Engineer: The target is PemK, a bacterial growth inhibitor, and the binder is a 63-residue miniprotein.

Target: MHKVGDIVLTPFPFTDLSGNKVRPALILGVQGGGDDVAVCFISSIPKNKSHKFDILIDSKDSYFPKTGLKLKSVIKATKIATLDKIVMLGKIGELDDKTMGKVKNVLKTYFEI

Starting binder: QRAYEVDLSDKEEREAFLREAERLLGSTAFYKEYKRLKAAGEGDAALEALVQMLFEVFRKRRQ

Computed backbone of the complex, before any changes:
């Protein structure tokens, strides 16, 4: 059973079909009575410059082990997808409420709500 | 189709999603509630409604 704030693995490469790799993703919403979930992607390799709305998951944070991530990562809150639950491999951890609040604020900013 | 994705930092993709949501859902209770919550400044509730609209757009695109 998936819930908002879960960190899951998915083998679906949405933007680069040349790579077959598993990617972590953050559950943003679950469809009541259905099989779909809404996610955004998590990257473990930050670029030379970060986007204004990328949200850091710092490996030194005491909450970090509960995320299930192996390395310092960023939440790409603007890269959203809806997925069928069947494509996900499973939950590896969860995000803390404070950081989830930052994700929600980014989304509200882009949707002007 | 196994996924529907949007890059919100891309203005054209964000606007295309919102136009498609209006086209597909504009007369539904979902869309009316979203508009009411947005106008009322209820940001968290409006966000939740928007996420539900993403599911409806995804579902209709598969039909």
């Amino acid at each position: 059973m998936h819930k908002v704030g879960d960190i899951v693995l998915t083998p679906f490469p949405f933007t680069d079909l040349s790579g077959n790799k598993v990617r972590p993703a953050l559950i943003l919403g679950v469809q009541g009575g259905g099989d779909d979930v809404a996610v955004c992607f998590i990257s473990s390799i930050p670029k030379n410059k970060s986007h204004k709305f990328d949200i850091l998951i710092d490996s030194k944070d005491s909450y970090f082990p509960k995320t299930g991530l192996k390395l310092k990562s960023v939440i790409k809150a603007t890269k959203i997808a809806t997925l069928d639950k069947i494509v996900m491999l499973g939950k590896i951890g969860e995000l803390d409420d404070k950081t989830m609040g930052k994700v929600k604020n980014v989304l509200k900013t882009y949707f002007e709500i | 189709q196994r996924a529907y994705e949007v890059d919100l930092s891309d203005k054209e993709e964000r606007e295309a999603f919102l136009r498609e949501a209006e086209r597909l859902l504009g007369s539904t209770a979902f869309y009316k509630e979203y508009k009411r919550l947005k106008a009322a400044g209820e940001g968290d509730a409006a966000l939740e409604a928007l996420v539900q609209m993403l599911f409806e757009v995804f579902r209709k695109r598969r039909q």

What does the site look like?

Analyst: The binder's strand pairs with the target's backbone from T78 to T82. Its helices cover a hydrophobic patch at target L107, Y110, F111 and I113, and a sheet surface around G29 and A38. All structures and outcomes here are computed, not measured.

Engineer: Does L8→Y + F58→W make this binder stickier?

Analyst: No, it is predicted to be far less sticky. Binder L8, just past the strand, nestles among target T78, I80, Y110 and F111, while F58 in helix 3 meets target D36, T82 and L83. The mutant has no reliable pose, so crowding is only a guess.

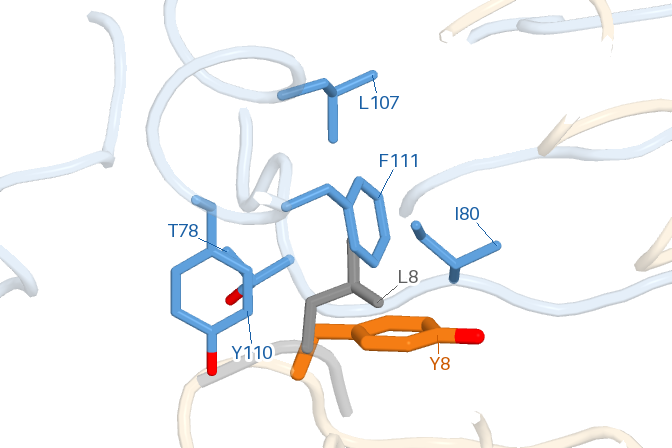
L8→Y near target I80, Y110 and F111, with the old side chain gray, the new orange and target residues blue. Dashes in these pictures mark polar contacts in a single prediction; only those that persist from model to model count as bonds in the text.

Engineer: With L8→Y + L54→Y, would binding suffer?

Analyst: Yes, predicted binding suffers badly. L54, in the binder's third helix, only grazes target I80 and T82, and the mutant cannot be placed confidently. Tyrosine at position 8 is the shared suspect, though neither pair isolates it.

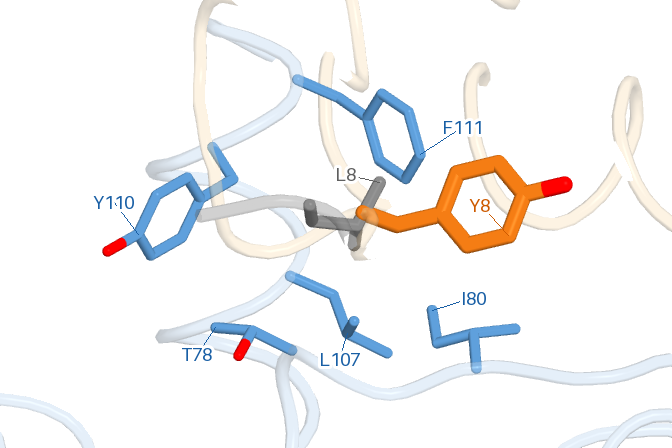
L8→Y overlaid on the starting pose, beside target T78, I80 and F111.

Engineer: Up, down or flat: binding after A46→W + F55→Q?

Analyst: Far down, by prediction. In helix 3, A46 touches target I113, and F55 spreads across target G29 to Q31, D36 to A38 and T82. The new pose is uncertain. Polar glutamine may suit that surface poorly, or tryptophan may not fit.

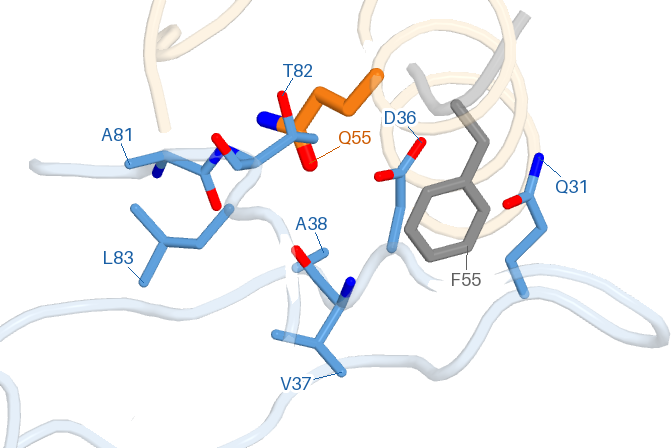
F55→Q overlaid on the starting pose, near target Q31, A38 and T82.

Engineer: Is S9→W + D44→Y predicted to strengthen or weaken binding?

Analyst: To weaken it greatly. Binder loop residue S9 lies against target T78 and Y110, and D44 in helix 3 forms a salt bridge with target K108. Tyrosine removes that charge, but no trustworthy pose shows which substitution matters.

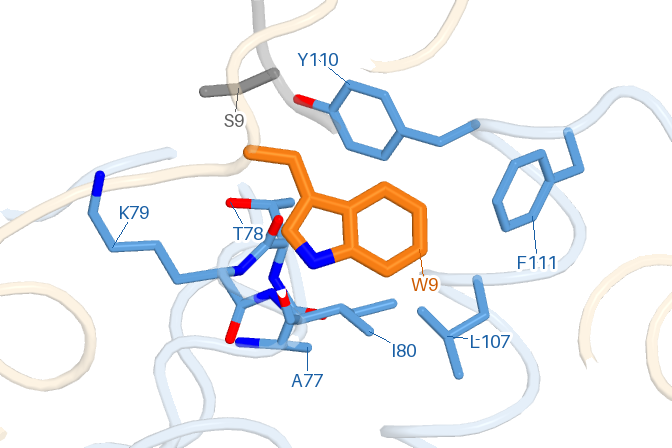
S9→W overlaid on the starting pose, near target T78, K79 and Y110.

Engineer: I only have budget for improvements. Does A46→F + L47→F qualify?

Analyst: It doesn't; predicted binding is flat. Binder F46 keeps target I113 and adds K108, while F47 trades those two for target L28 and M100. The packing seems redistributed without being improved.

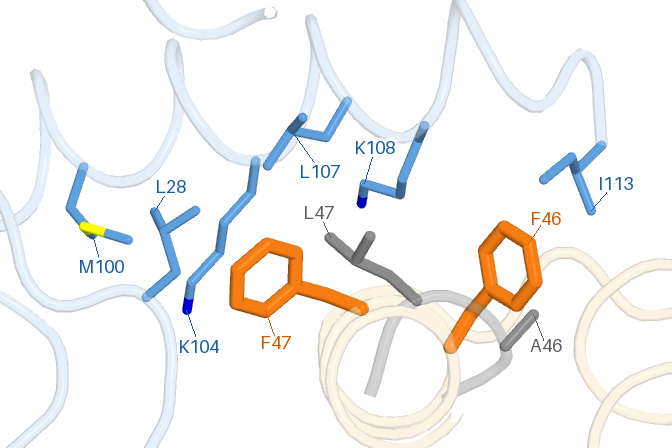
A46→F + L47→F among target L28, M100, K108 and I113.

Engineer: Tell me what S9→W alone does to affinity.

Analyst: It lowers predicted affinity sharply, leaving no dependable pose. This substitution is therefore enough to do the damage, perhaps because serine's place beside target T78 and Y110 cannot hold a large ring.

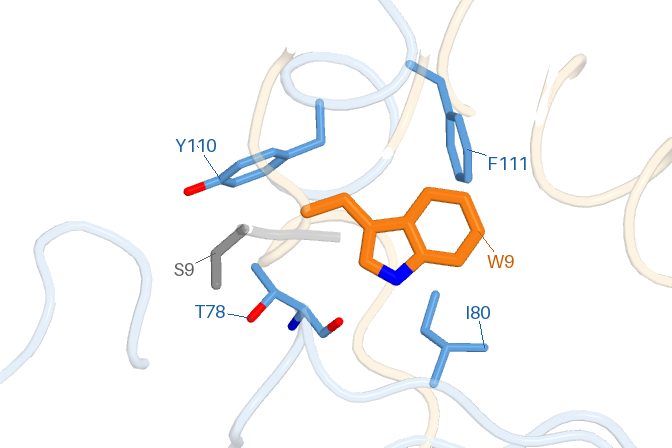
S9→W overlaid on the starting pose, beside target T78, Y110 and F111.

Engineer: Does E5→M make the binder stickier?

Analyst: Yes, far stickier in the prediction, and this mutant becomes the template for what follows. Both side chains reach from the binder's strand to target F14 and A81, nonpolar neighbours that probably prefer methionine to a charge. Elsewhere, binder Q52 gains hydrogen bonds to the target backbone, while binder D7 loses its salt bridge with target K79.

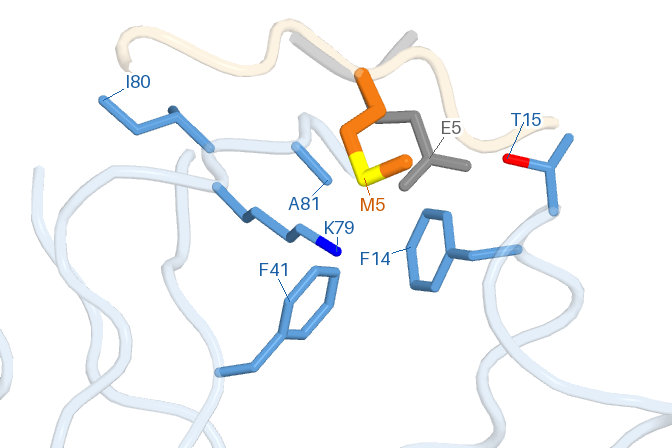
E5→M beside target F14 and A81.

Engineer: If L8→I + F55→M is added, does binding suffer?

Analyst: No, modelled binding improves, and both join the template. Binder I8 keeps the backbone hydrogen bond to target T78 and reaches L107, while binder M55 covers the same residues as phenylalanine. Either hydrophobic shape may fit better, but the credit cannot be divided.

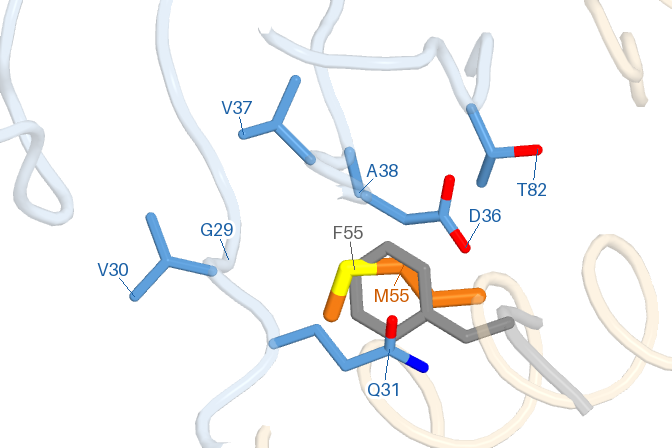
F55→M against target G29, V30, A38 and T82.

Engineer: Up, down or flat after A3→S?

Analyst: Flat, as computed. This binder loop position shifts from target P13 to F14, apparently an even exchange.

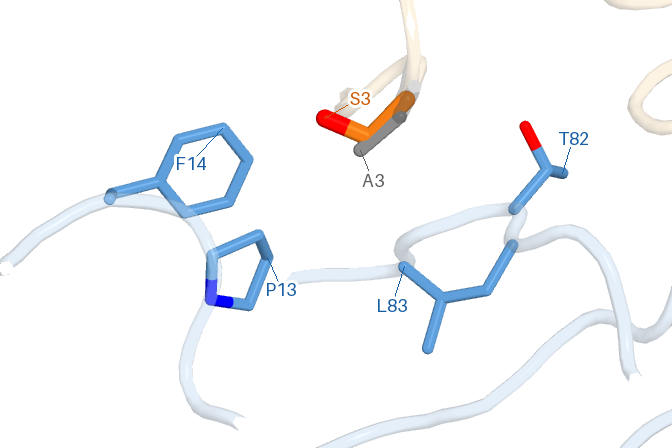
A3→S near target P13 and F14.

Engineer: Does S9→W + L50→F strengthen or weaken binding?

Analyst: It is predicted to weaken it severely. Binder W9 leaves target T78 for F111 and a backbone hydrogen bond to Y110, and binder I8 loses its backbone pairing with T78. In helix 3, F50 keeps target F111 and adds I113. Disturbed strand pairing is a plausible cause, consistent with tryptophan's earlier harm here.

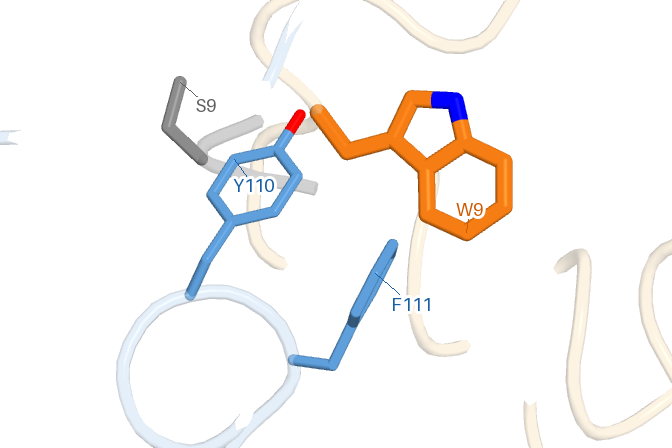
S9→W near target Y110 and F111, with the old binder laid onto the new pose.

Engineer: Does E56→G earn a place in my budget?

Analyst: It doesn't; expected binding is level. Helix 3 loses a hydrogen bond to target Q31, which suggests that bond contributes little.

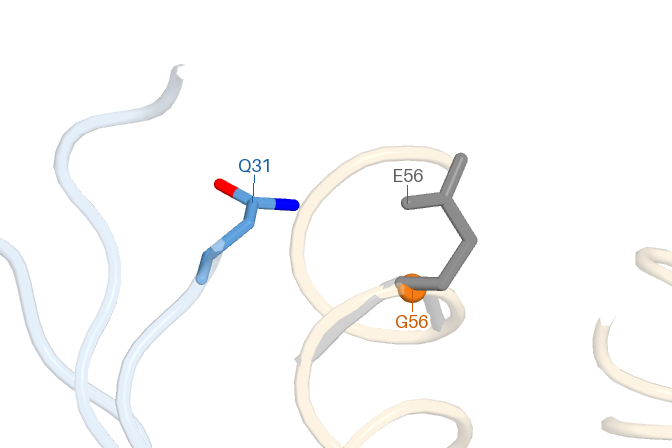
E56→G beside target Q31.

Engineer: What does F30→L + L54→H do to affinity?

Analyst: It raises predicted affinity, and both enter the template. Binder L54 touches target I80, whereas histidine also meets A81 and T82 and hydrogen-bonds to T82. Position 30, in helix 2, has no lasting target contact either way. Histidine's mix of packing and polarity is the likelier cause, though it is not isolated.

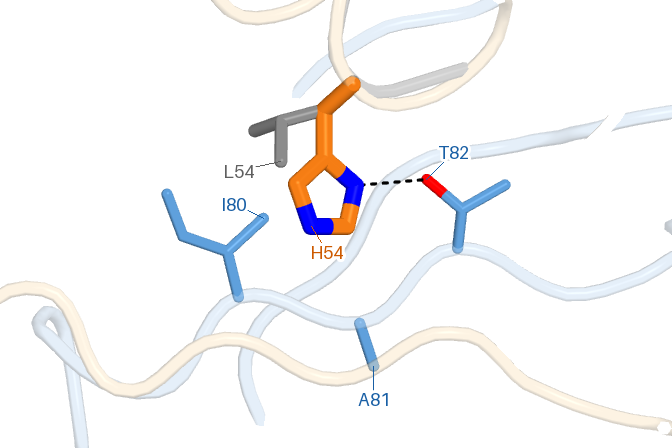
L54→H against target I80, A81 and T82.

Engineer: Is the binder stickier with L47→I + L50→I?

Analyst: No, about equally sticky in the model. Binder I47 keeps target L107 and K108 but loses K104 and I113, and binder I50 stays on target F111. These helix positions seem tolerant of different hydrophobic shapes.

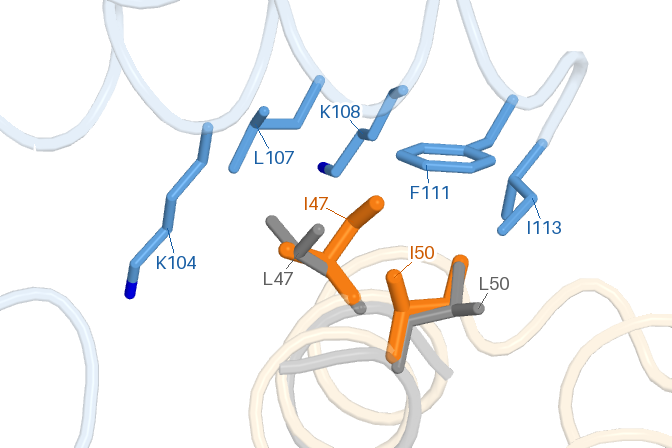
L47→I + L50→I near target L107, K108 and F111.

Engineer: Would binding suffer with A49→V + M55→F?

Analyst: Yes, predicted binding falls steeply. Binder position 49, in helix 3, makes no stable target contact with either side chain, and F55 touches the same residues as M55. A few contacts disappear elsewhere, including binder I8 with target I80, but the local contacts don't explain the drop.

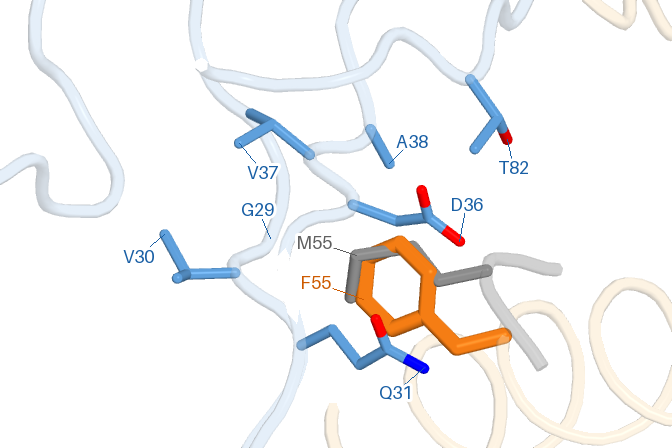
M55→F against target G29, V30, A38 and T82.

Engineer: Up, down or flat with D44→E?

Analyst: Flat, by prediction. The binder's longer acid moves its salt bridge from target K108 to K104, exchanging one lysine for another.

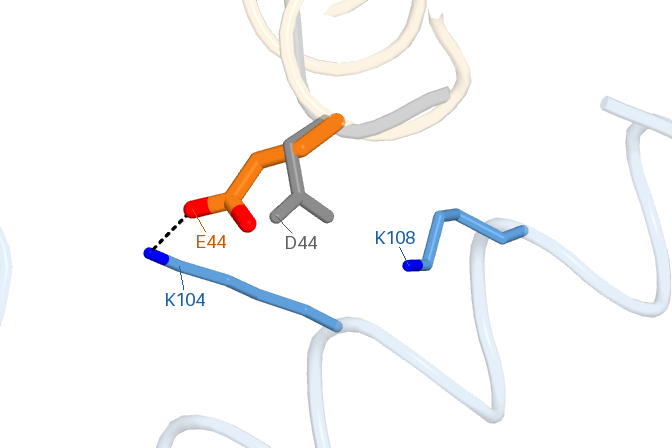
D44→E with target K104 and K108.

Engineer: Should R2→W strengthen or weaken binding?

Analyst: Neither; predicted binding stays about the same. In the binder's opening loop, arginine touches target F14, while tryptophan reaches target P11 to P13, L83 and V87. The contacts don't explain why the wider footprint brings no gain.

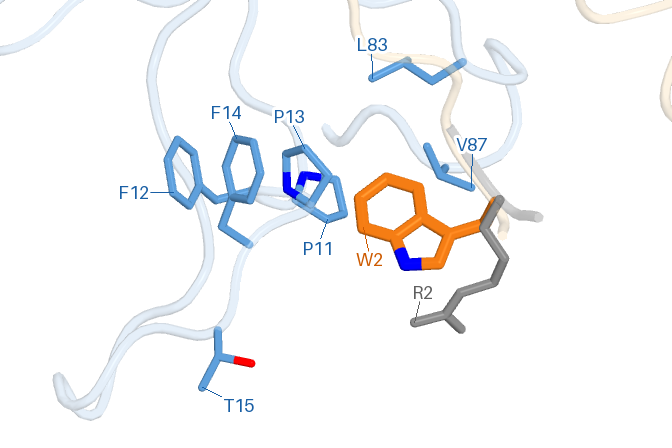
R2→W among target P11, F12, P13, F14 and L83.

Engineer: Does Y4→F + I8→F qualify as an improvement?

Analyst: It doesn't; computed binding holds steady. Binder F4 and F8 keep their backbone bonds to target T82 and T78, though F8's packing narrows to target I80 and F111. A ring can fit here, so size alone seems not to explain the L8→Y mutants. The hydroxyl, the partner substitutions or the earlier template may matter.

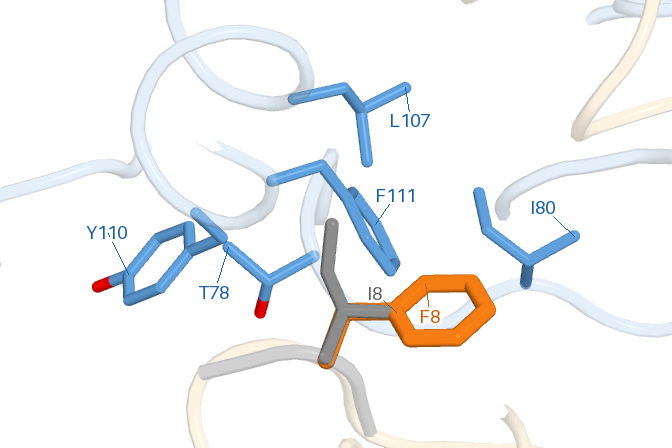
I8→F near target T78, I80 and F111.

Engineer: Which design ranks highest overall?

Analyst: The one carrying E5→M + L8→I + F30→L + L54→H + F55→M, predicted to bind far better than the start.

Its sequence: QRAYMVDISDKEEREAFLREAERLLGSTALYKEYKRLKAAGEGDAALEALVQMHMEVFRKRRQ

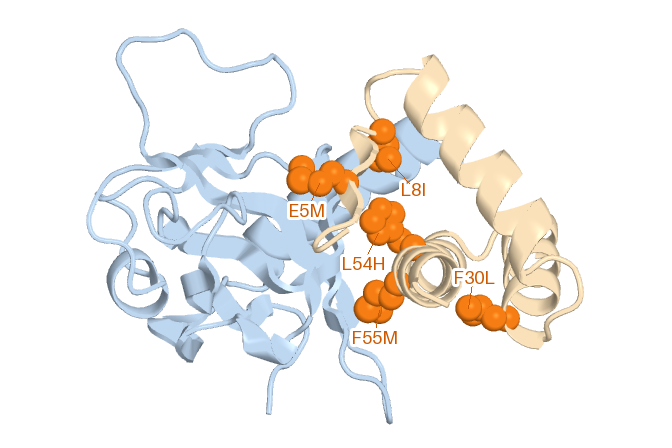
The final complex, with the target pale blue, the binder pale orange and side chains that differ from the start as orange spheres.

Engineer: What does this target want from a binder?

Analyst: The predictions favor backbone pairing from binder positions 4, 6 and 8 to target T82, I80 and T78, with methionine at position 5 over target A81, the only gain traced to a single substitution. They also favor isoleucine at 8 against target Y110 and F111, histidine at 54 bonding to target T82, and methionine at 55 across the sheet, although each arrives with a partner.

Around target L107, F111 and I113, the favored designs keep binder positions 46, 47 and 50 hydrophobic, with either acid at 44 facing the target's lysines. The clearest thing to avoid is tryptophan at binder position 9. Tyrosine at 8, A46→W + F55→Q and A49→V + M55→F are also disfavored, on evidence from pairs only.